The target is a DNA-binding MarR family transcriptional regulator from Hungatella.

Target sequence: MYESNIIWLLKQLNISLDQYGREEMKDEDITPSQGWVLNYLFSCGEQAKYATDIHAESGISRAAISSILKGLKKGGYIEMRAVSGDDRKKGITLTAKAYRAREMIESVLKRQMERLCSGLSGEELELFTYTLNRMISNIKTDCVKEE

Starting nanobody, numbered sequentially along the chain: QVQLVESGGGSVQAGGSLRLSCAASGNTSRLQTMGWFRQAPGKEREGVAALSRLWFFTYYADSVKGRFTVSLDNAKNTVYLQMNSLKPEDTALYYCAAVTRYSGDSEIPEEDVDYWGQGTQVTVSA

Modelled complex:
Amino acid sequence: MYESNIIWLLKQLNISLDQYGREEMKDEDITPSQGWVLNYLFSCGEQAKYATDIHAESGISRAAISSILKGLKKGGYIEMRAVSGDDRKKGITLTAKAYRAREMIESVLKRQMERLCSGLSGEELELFTYTLNRMISNIKTDCVKEE
Amino acid sequence: QVQLVESGGGSVQAGGSLRLSCAASGNTSRLQTMGWFRQAPGKEREGVAALSRLWFFTYYADSVKGRFTVSLDNAKNTVYLQMNSLKPEDTALYYCAAVTRYSGDSEIPEEDVDYWGQGTQVTVSA
């Protein structure tokens, strides 16, 4: 029996989501984090995207993003090109292989969300989301306030 | 307290392309899904495309699949609709829509829309 603790529950949930996603995506040899990044890139349409944009969107560390992108490049899902010779300006483009996998990736992520939220009401999910966002804000040190 | 401002509508010949934009301003942090509806003359308003902001799940009406692409710039709180291979039957008033409720699905029921844009006309001539 596990002791109830918010920090440990969040860790357990993250590990379980990762394990679930890896099992569902094993035929494509894509990790859950790689799937999320690909889905983000699909959502950008024709907009030019860079590693810094992924960091800003996700809050994932720069080192972890570098590792994710290297795996996606090695797997043939993305190409990366330095635009101006500045490492912070490496443009990311999706390959034909990524587009062929798109429906599978979205389907797996949707199923993961549906399974996670099974039996929860819309009100429970709204409150949980609100509470999580407040906890995230409490932990962040960047407190620029605008009027 | 959210305002949706649409742009990019206009007239084009069949086979052409248009790109609609919808910028959200105000208390946008609670917006969960943004998307597009359209209403042709004499017809009911119908959902066209939508995209959830956190998970990037997409919805497309069957009539536009493969031709329309919804995309999102969360930093600008802006949703786009790229419309390719336009047909005269795509002629309609296009509305941006936004929802604050999480439903687990990217399709937006019309009754769940919390904020509407003013609408922008798209006209496709033969």
């Amino acid at each position: 029996m596990y002791e109830s603790n918010i920090i440990w529950l969040l860790k357990q949930l993250n590990i379980s989501l990762d394990q679930y996603g890896r099992e569902e995506m094993k035929d494509e040899d894509i990790t859950p984090s790689q799937g999320w990044v690909l889905n983000y890139l699909f959502s950008c349409g024709e907009q030019a995207k860079y590693a810094t944009d992924i960091h800003a969107e996700s809050g994932i560390s720069r080192a972890a993003i570098s590792s994710i992108l290297k795996g996606l490049k090695k797997g043939g899902y993305i190409e990366m090109r330095a635009v101006s010779g500045d490492d912070r300006k490496k443009g990311i483009t999706l390959t034909a292989k990524a587009y062929r996998a798109r429906e599978m990736i979205e389907s797996v992520l949707k199923r993961q969300m549906e399974r996670l939220c099974s039996g929860l009401s819309g009100e429970e999910l709204e409150l949980f989301t609100y509470t999580l966002n407040r906890m995230i804000s409490n932990i962040k040190t960047d407190c620029v306030k605008e009027e | 307290q959210v305002q949706l401002v649409e742009s990019g509508g206009g007239s084009v010949q069949a086979g052409g392309s248009l790109r609609l934009s919808c910028a959200a301003s105000g208390n946008t942090s609670r917006l969960q899904t943004m998307g597009w509806f359209r209403q042709a003359p004499g017809k009911e308003r119908e959902g066209v495309a939508a995209l959830s902001r956190l998970w990037f799940f997409t919805y497309y009406a069957d009539s536009v699949k493969g031709r329309f692409t919804v995309s999102l710039d969360n930093a600008k709180n802006t949703v786009y609709l790229q419309m390719n291979s336009l047909k005269p039957e795509d002629t309609a008033l296009y509305y941006c829509a936004a929802v604050t409720r999480y439903s687990g699905d990217s399709e937006i029921p019309e009754e769940d829309v919390d904020y509407w844009g003013q609408g922008t006309q798209v006209t496709v001539s033969a």

All structures and changes in binding described here are computed predictions, not laboratory measurements.

In round 1, F57->Q makes the binder's predicted binding worse. In the starting design, our first baseline, F57 of the CDR2 loop rests against the target's helical residues L109, K110 and M113. With glutamine there, the binder cannot be placed reliably. A polar amide is probably a poor substitute for a ring on this largely nonpolar surface.

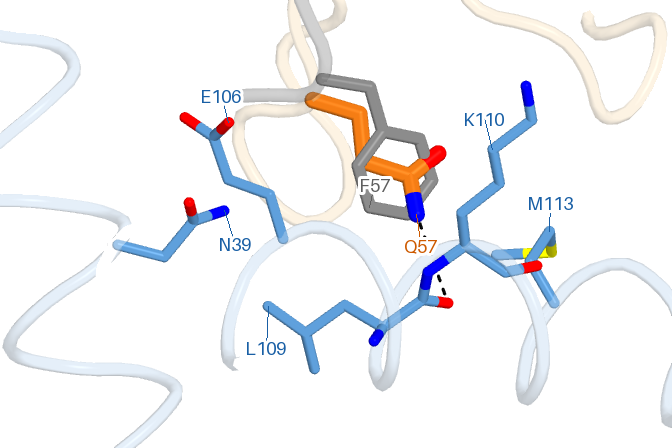
F57->Q, with the old side chain in gray, the new one in orange, and target residues N39, E106, L109, K110 and M113 in blue. Each close-up shows one of several predicted models, with close polar atoms joined by dashes; the discussion ignores those that don't recur across predictions.

In round 2, L54->T + R101->H + S106->T renders the binder more potent in the predictions. In CDR2, L54 only grazes target W36, whereas T54 makes a backbone hydrogen bond to it. In CDR3, H101 gives up the arginine's salt bridge to target E126, and position 106 stays at the fringe of target K110. The new hydrogen bond may outweigh the lost ion pair, but no mutation is tested alone. All three enter the baseline.

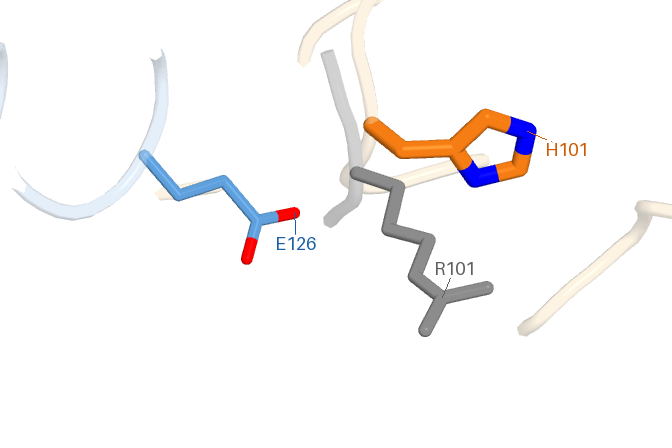
R101->H beside target E126.

Round 3 tries G104->I, which, judged against the baseline, confers improved predicted binding. Glycine at this CDR3 position hardly reaches target K110 and E114, while isoleucine settles against M113 and E114. A branched hydrocarbon plausibly covers helix surface that glycine leaves bare. Elsewhere, binder F57 takes over from F56 against target W36, and framework residues L72 and D73 pick up target Q47. I104 is carried forward.

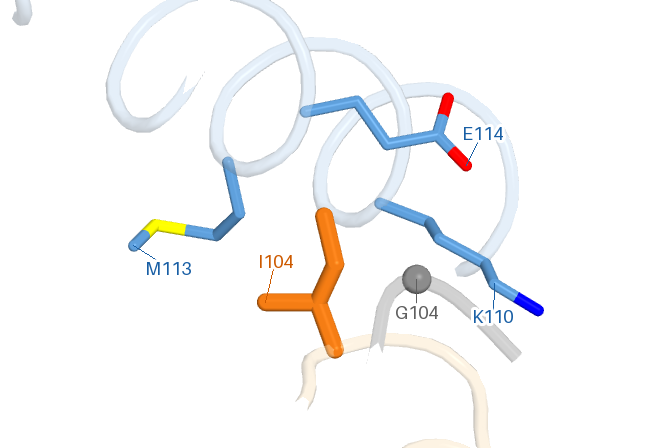
G104->I with target K110, M113 and E114.

In round 4, the modelled F56->S variant binds far less favorably than the baseline. F56 in CDR2 lies against target N39, Y40, S43 and E57 and makes a backbone hydrogen bond to N39. The serine variant has no dependable bound position, which suggests that the ring's bulk helps seat the loop.

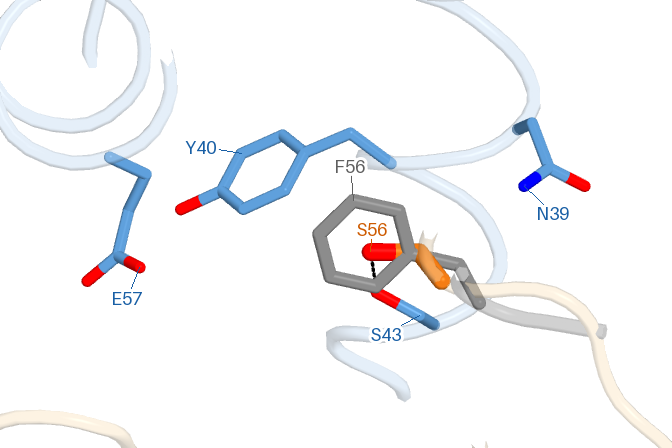
F56->S with target N39, Y40, S43 and E57.

In round 5, I104->G + T106->S + I108->F is predicted to weaken binding greatly. Glycine gives up the packing on target M113 and E114, while binder positions 106 and 108 have no lasting contact before or after. CDR2 also shifts: T54 and F56 regain target W36, F57 leaves it, and F56 loses its hydrogen bond to target N39. Given round 3, losing I104 is a likely contributor.

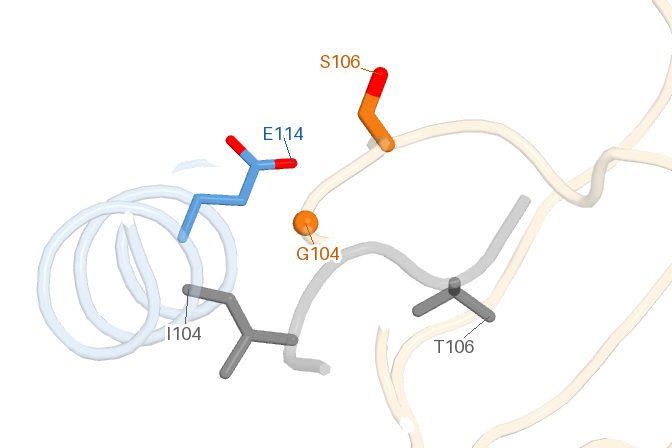
I104->G + T106->S near target E114, with the old binder laid onto the new pose.

In round 6, R53->Y + Y102->F + T106->I makes computed binding much worse. Y102 in CDR3 leans on target L125 and hydrogen bonds to T129; phenylalanine, lacking the hydroxyl, keeps only the packing. Binder position 53 loses a faint touch on target E57, and 106 stays out of contact. Binder R30 also loses a salt bridge to target E126, and I104 leaves target M113. These losses may add up.

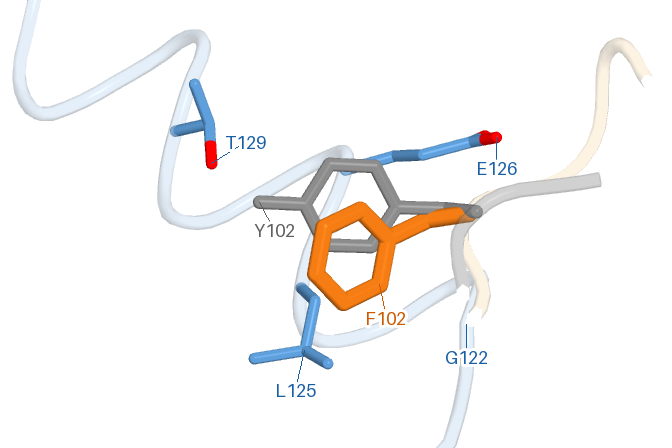
Y102->F with target G122, L125, E126 and T129.

In round 7, F56->M is expected to render the binder far less potent. Methionine keeps the backbone hydrogen bond to target N39 and the contact with S43, but no longer packs against N39, Y40 or E57. Binder W55, T58 and I104 lose interactions too. Hydrophobicity alone appears insufficient here, perhaps because a flexible chain cannot supply the broad face of a ring.

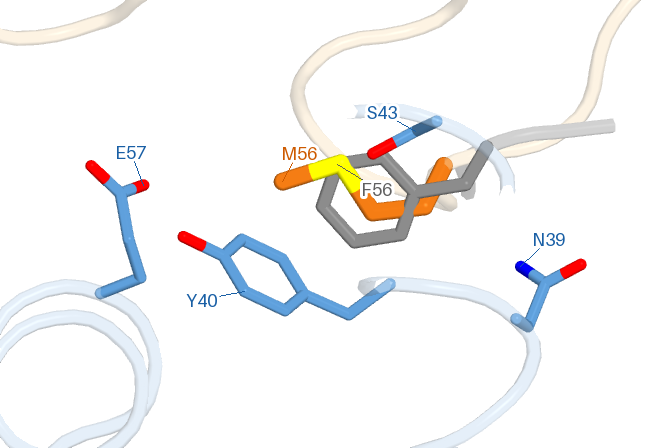
F56->M with target N39, Y40, S43 and E57.

Round 8 tries V99->T + I104->G + T106->S, which confers sharply diminished predicted binding relative to the baseline. Binder position 99 makes no stable contact either way, and S106 only brushes target K110. As in round 5, the packing of I104 on target M113 and E114 disappears and CDR2 rearranges around target W36 and N39. Binder Y102 now reaches M113, apparently without making up the difference.

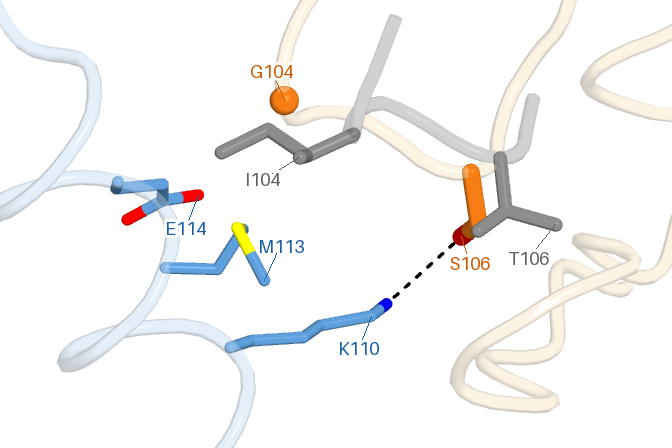
I104->G + T106->S with target K110, M113 and E114.

In round 9, the T58->S + Y102->D + T106->R variant binds much less favorably in the modelled complex. S58 in CDR2 keeps a hydrogen bond to target E106 but loses the backbone one. D102 gives up the tyrosine's hold on target L125 and T129, and R106 brings a positive charge close to target K110. Lost packing, lost hydrogen bonding and repulsion are all plausible causes that this round cannot separate.

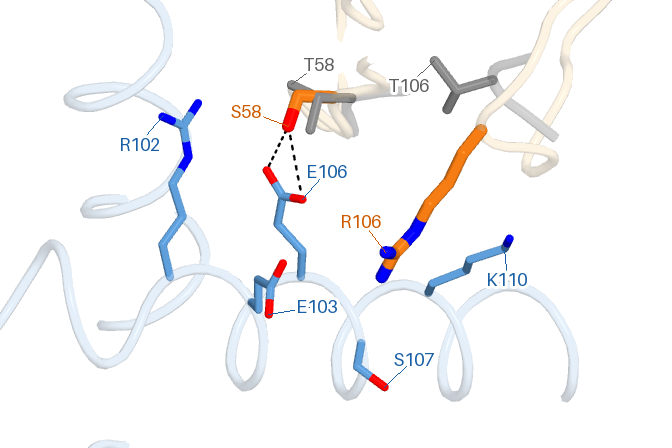
T58->S + T106->R with target R102, E103, E106, S107 and K110.

In round 10, R53->P + W55->Y + I104->F greatly weakens predicted binding. F104 actually extends its contacts, adding target C117 and a backbone hydrogen bond to K110. In CDR2, however, W55 had lain against target W36 and M113 with a backbone hydrogen bond to N39, and Y55 merely skims K110 and M113. Binder F56 also comes away from target N39 and Y40. P53 makes no lasting contact, but proline restricts the backbone and may reshape the loop.

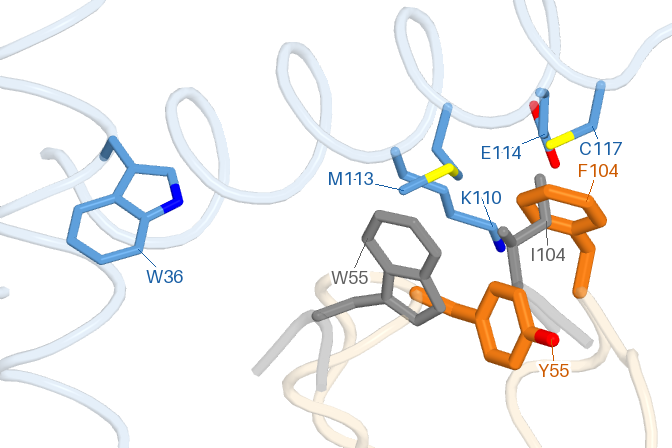
W55->Y + I104->F with target W36, K110, M113, E114 and C117.

In round 11, R30->Y + T58->S + T106->G is predicted to make binding much worse. Tyrosine in CDR1 cannot replace the salt bridge from R30 to target E126, and makes no stable contact. S58 preserves the hydrogen bonding to target E106 and adds a backbone bond to K110, while binder position 106 stays unengaged. Binder F57 and Y102 leave target W36 and L125, respectively. The missing charge is a reasonable suspect, though it is not isolated.

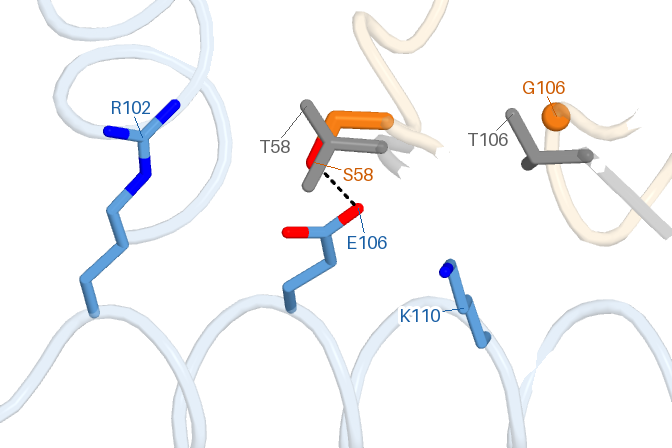
T58->S + T106->G with target R102, E106 and K110.

In round 12, Q32->H + V99->T + H101->R renders the modelled binder more potent. None of these positions, 32 in CDR1 or 99 and 101 in CDR3, holds a steady contact before or after, and the restored arginine does not recover its original salt bridge. The contacts do not explain the gain. All three mutations join the baseline.

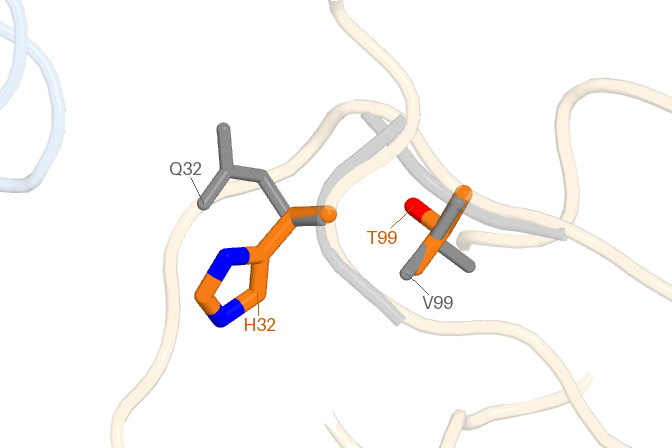
Q32->H + V99->T, with no target residue close enough to be drawn.

Round 13 tries W55->Y, which confers essentially no change in predicted binding against the new baseline. Tyrosine reproduces the packing on target W36 and M113 and the backbone hydrogen bond to N39, so either aromatic seems to serve. This suggests that Y55 alone was not the trouble in round 10, although the baseline differed there. The baseline keeps W55.

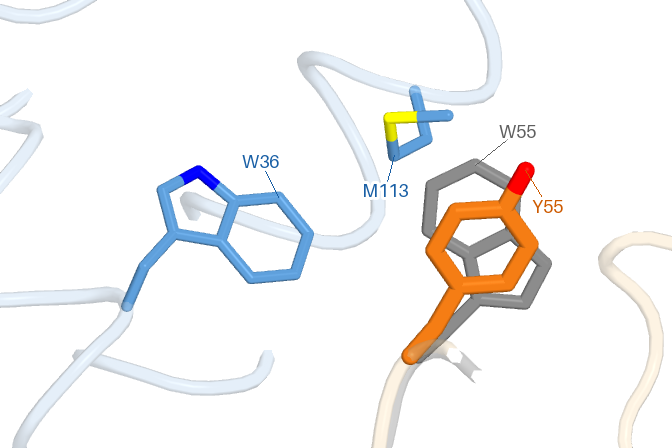
W55->Y with target W36 and M113.

In round 14, the T54->L + W55->Y + D105->S variant is computed to bind about as favorably as the baseline. Y55 again matches the tryptophan's contacts. Binder position 54 now has no persistent contact as either residue, and 105 only grazes target K110, charged or not. These peripheral positions seem to tolerate the swaps, and none is carried forward.

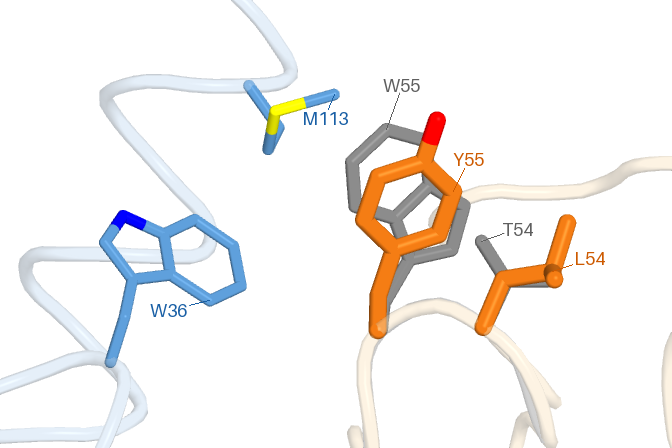
T54->L + W55->Y with target W36 and M113.

In round 15, F57->Y + T100->D + D105->E is expected to weaken binding severely. Baseline F57 nestles among target W36, E106, L109, K110 and M113, whereas binder T100 and D105 have little or no contact. The variant yields no trustworthy arrangement, so its contacts cannot be read. Burying a hydroxyl at 57 could be costly, but the CDR3 mutations may also matter.

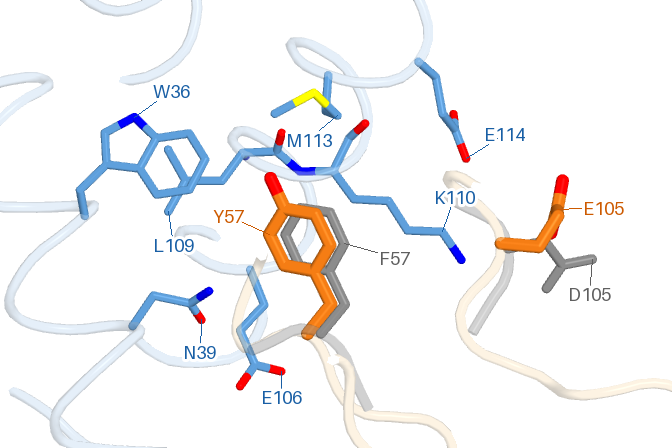
F57->Y + D105->E with target W36, N39, E106, L109, K110, M113 and E114.

In round 16, F57->D makes predicted binding far worse, and again the binder cannot be positioned with confidence. Aspartate removes the ring and would put a negative charge beside target L109 and M113, close to the acidic E106. Together with round 1, this points to a need for nonpolar bulk at binder position 57.

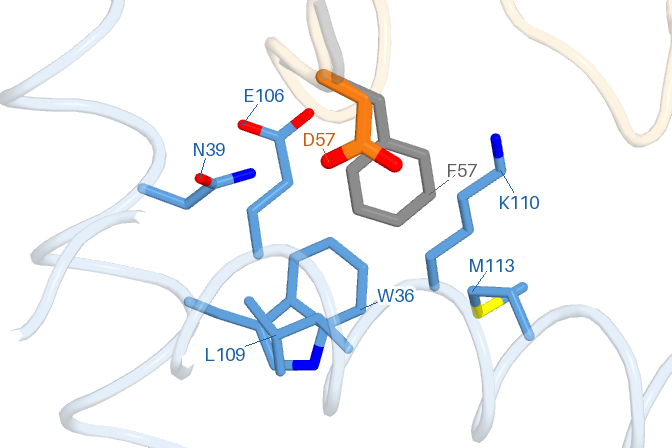
F57->D laid onto the earlier design's pose, with target W36, N39, E106, L109, K110 and M113.

In round 17, F56->H + Y102->K + I104->L renders the binder less potent in the predictions. H56 retains most of the phenylalanine's packing and adds hydrogen bonds to target S43 and E57. However, K102 loses the tyrosine's packing on target L125 and E126, L104 keeps target M113 and E114 but not K110 or C117, and binder W55 leaves target W36. The new hydrogen bonds apparently do not repay the lost packing.

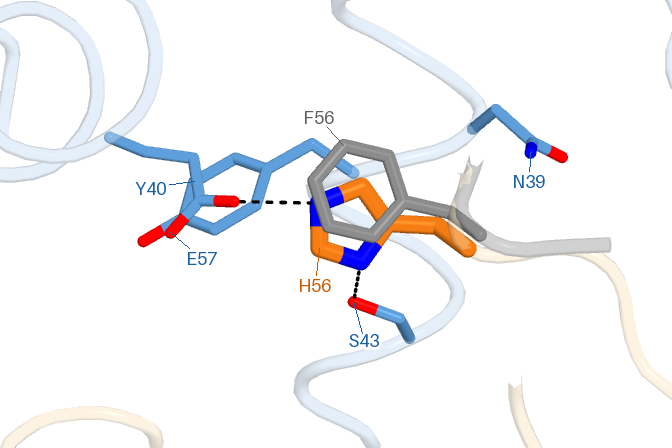
F56->H with target N39, Y40, S43 and E57.

Round 18 tries F57->M + T58->E + I104->T, which confers greatly diminished predicted binding compared with the baseline. No reliable complex emerges, so we can reason only from the old contacts. Methionine removes the ring from beside target L109 and M113, glutamate puts an acid where T58 hydrogen bonded to target E106, and threonine offers less hydrocarbon to target M113 and C117. Any of these could contribute.

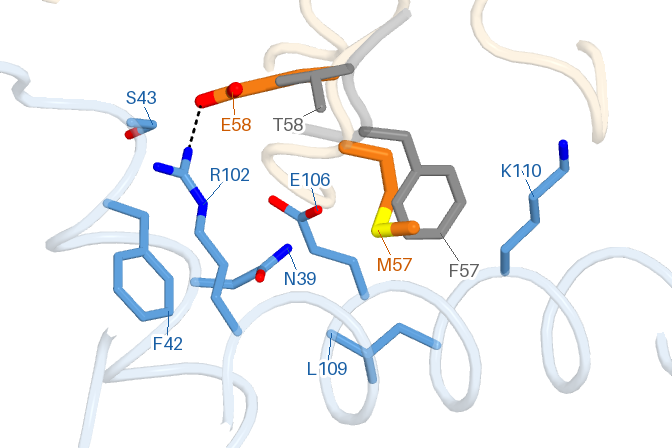
F57->M + T58->E with target N39, F42, S43, R102, E106, L109 and K110.

The best design overall is the baseline set in round 12. It differs from the start by Q32->H + L54->T + V99->T + G104->I + S106->T, with position 101 back at arginine. Its predicted binding is far better than the start's, and its interface is modelled with confidence.

Final sequence: QVQLVESGGGSVQAGGSLRLSCAASGNTSRLHTMGWFRQAPGKEREGVAALSRTWFFTYYADSVKGRFTVSLDNAKNTVYLQMNSLKPEDTALYYCAATTRYSIDTEIPEEDVDYWGQGTQVTVSA

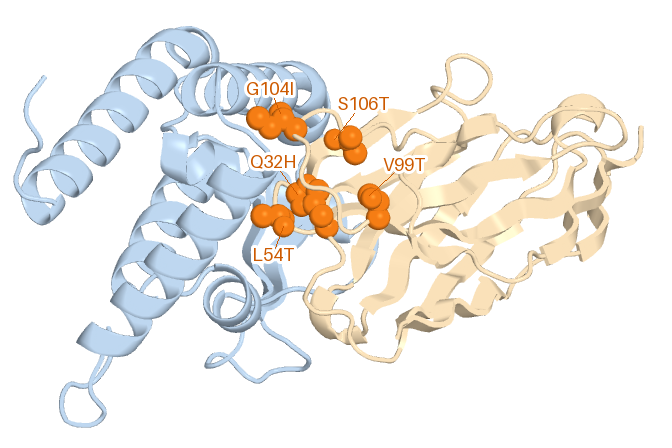
The whole final complex, with the target in pale blue, the binder in pale orange and the side chains that differ from the start as orange spheres.

For this target, the predictions favor a run of aromatic residues in CDR2. Binder position 55 takes tryptophan or tyrosine against target W36 and M113. Phenylalanine does best of the residues tried at 56, against target N39, Y40, S43 and E57, and at 57, against target W36 and the helix from E106 to M113. In CDR3 they favor the branched, nonpolar I104 on target K110, M113, E114 and C117, the only gain traced to a single mutation.

On the less direct evidence of combined mutations, they also favor keeping T58 to hydrogen bond with target E106, Y102 to cover target L125 and E126, and arginine at binder position 30. Binder L51 and framework residues L72, D73 and N74 complete the interface at target S43, Q47 and E57, though none was varied.

The changes to avoid, by these predictions, are serine or methionine at binder position 56, polar or acidic residues at 57, and glycine at 104. More tentatively, avoid proline at 53 and like charges facing target E106 or K110.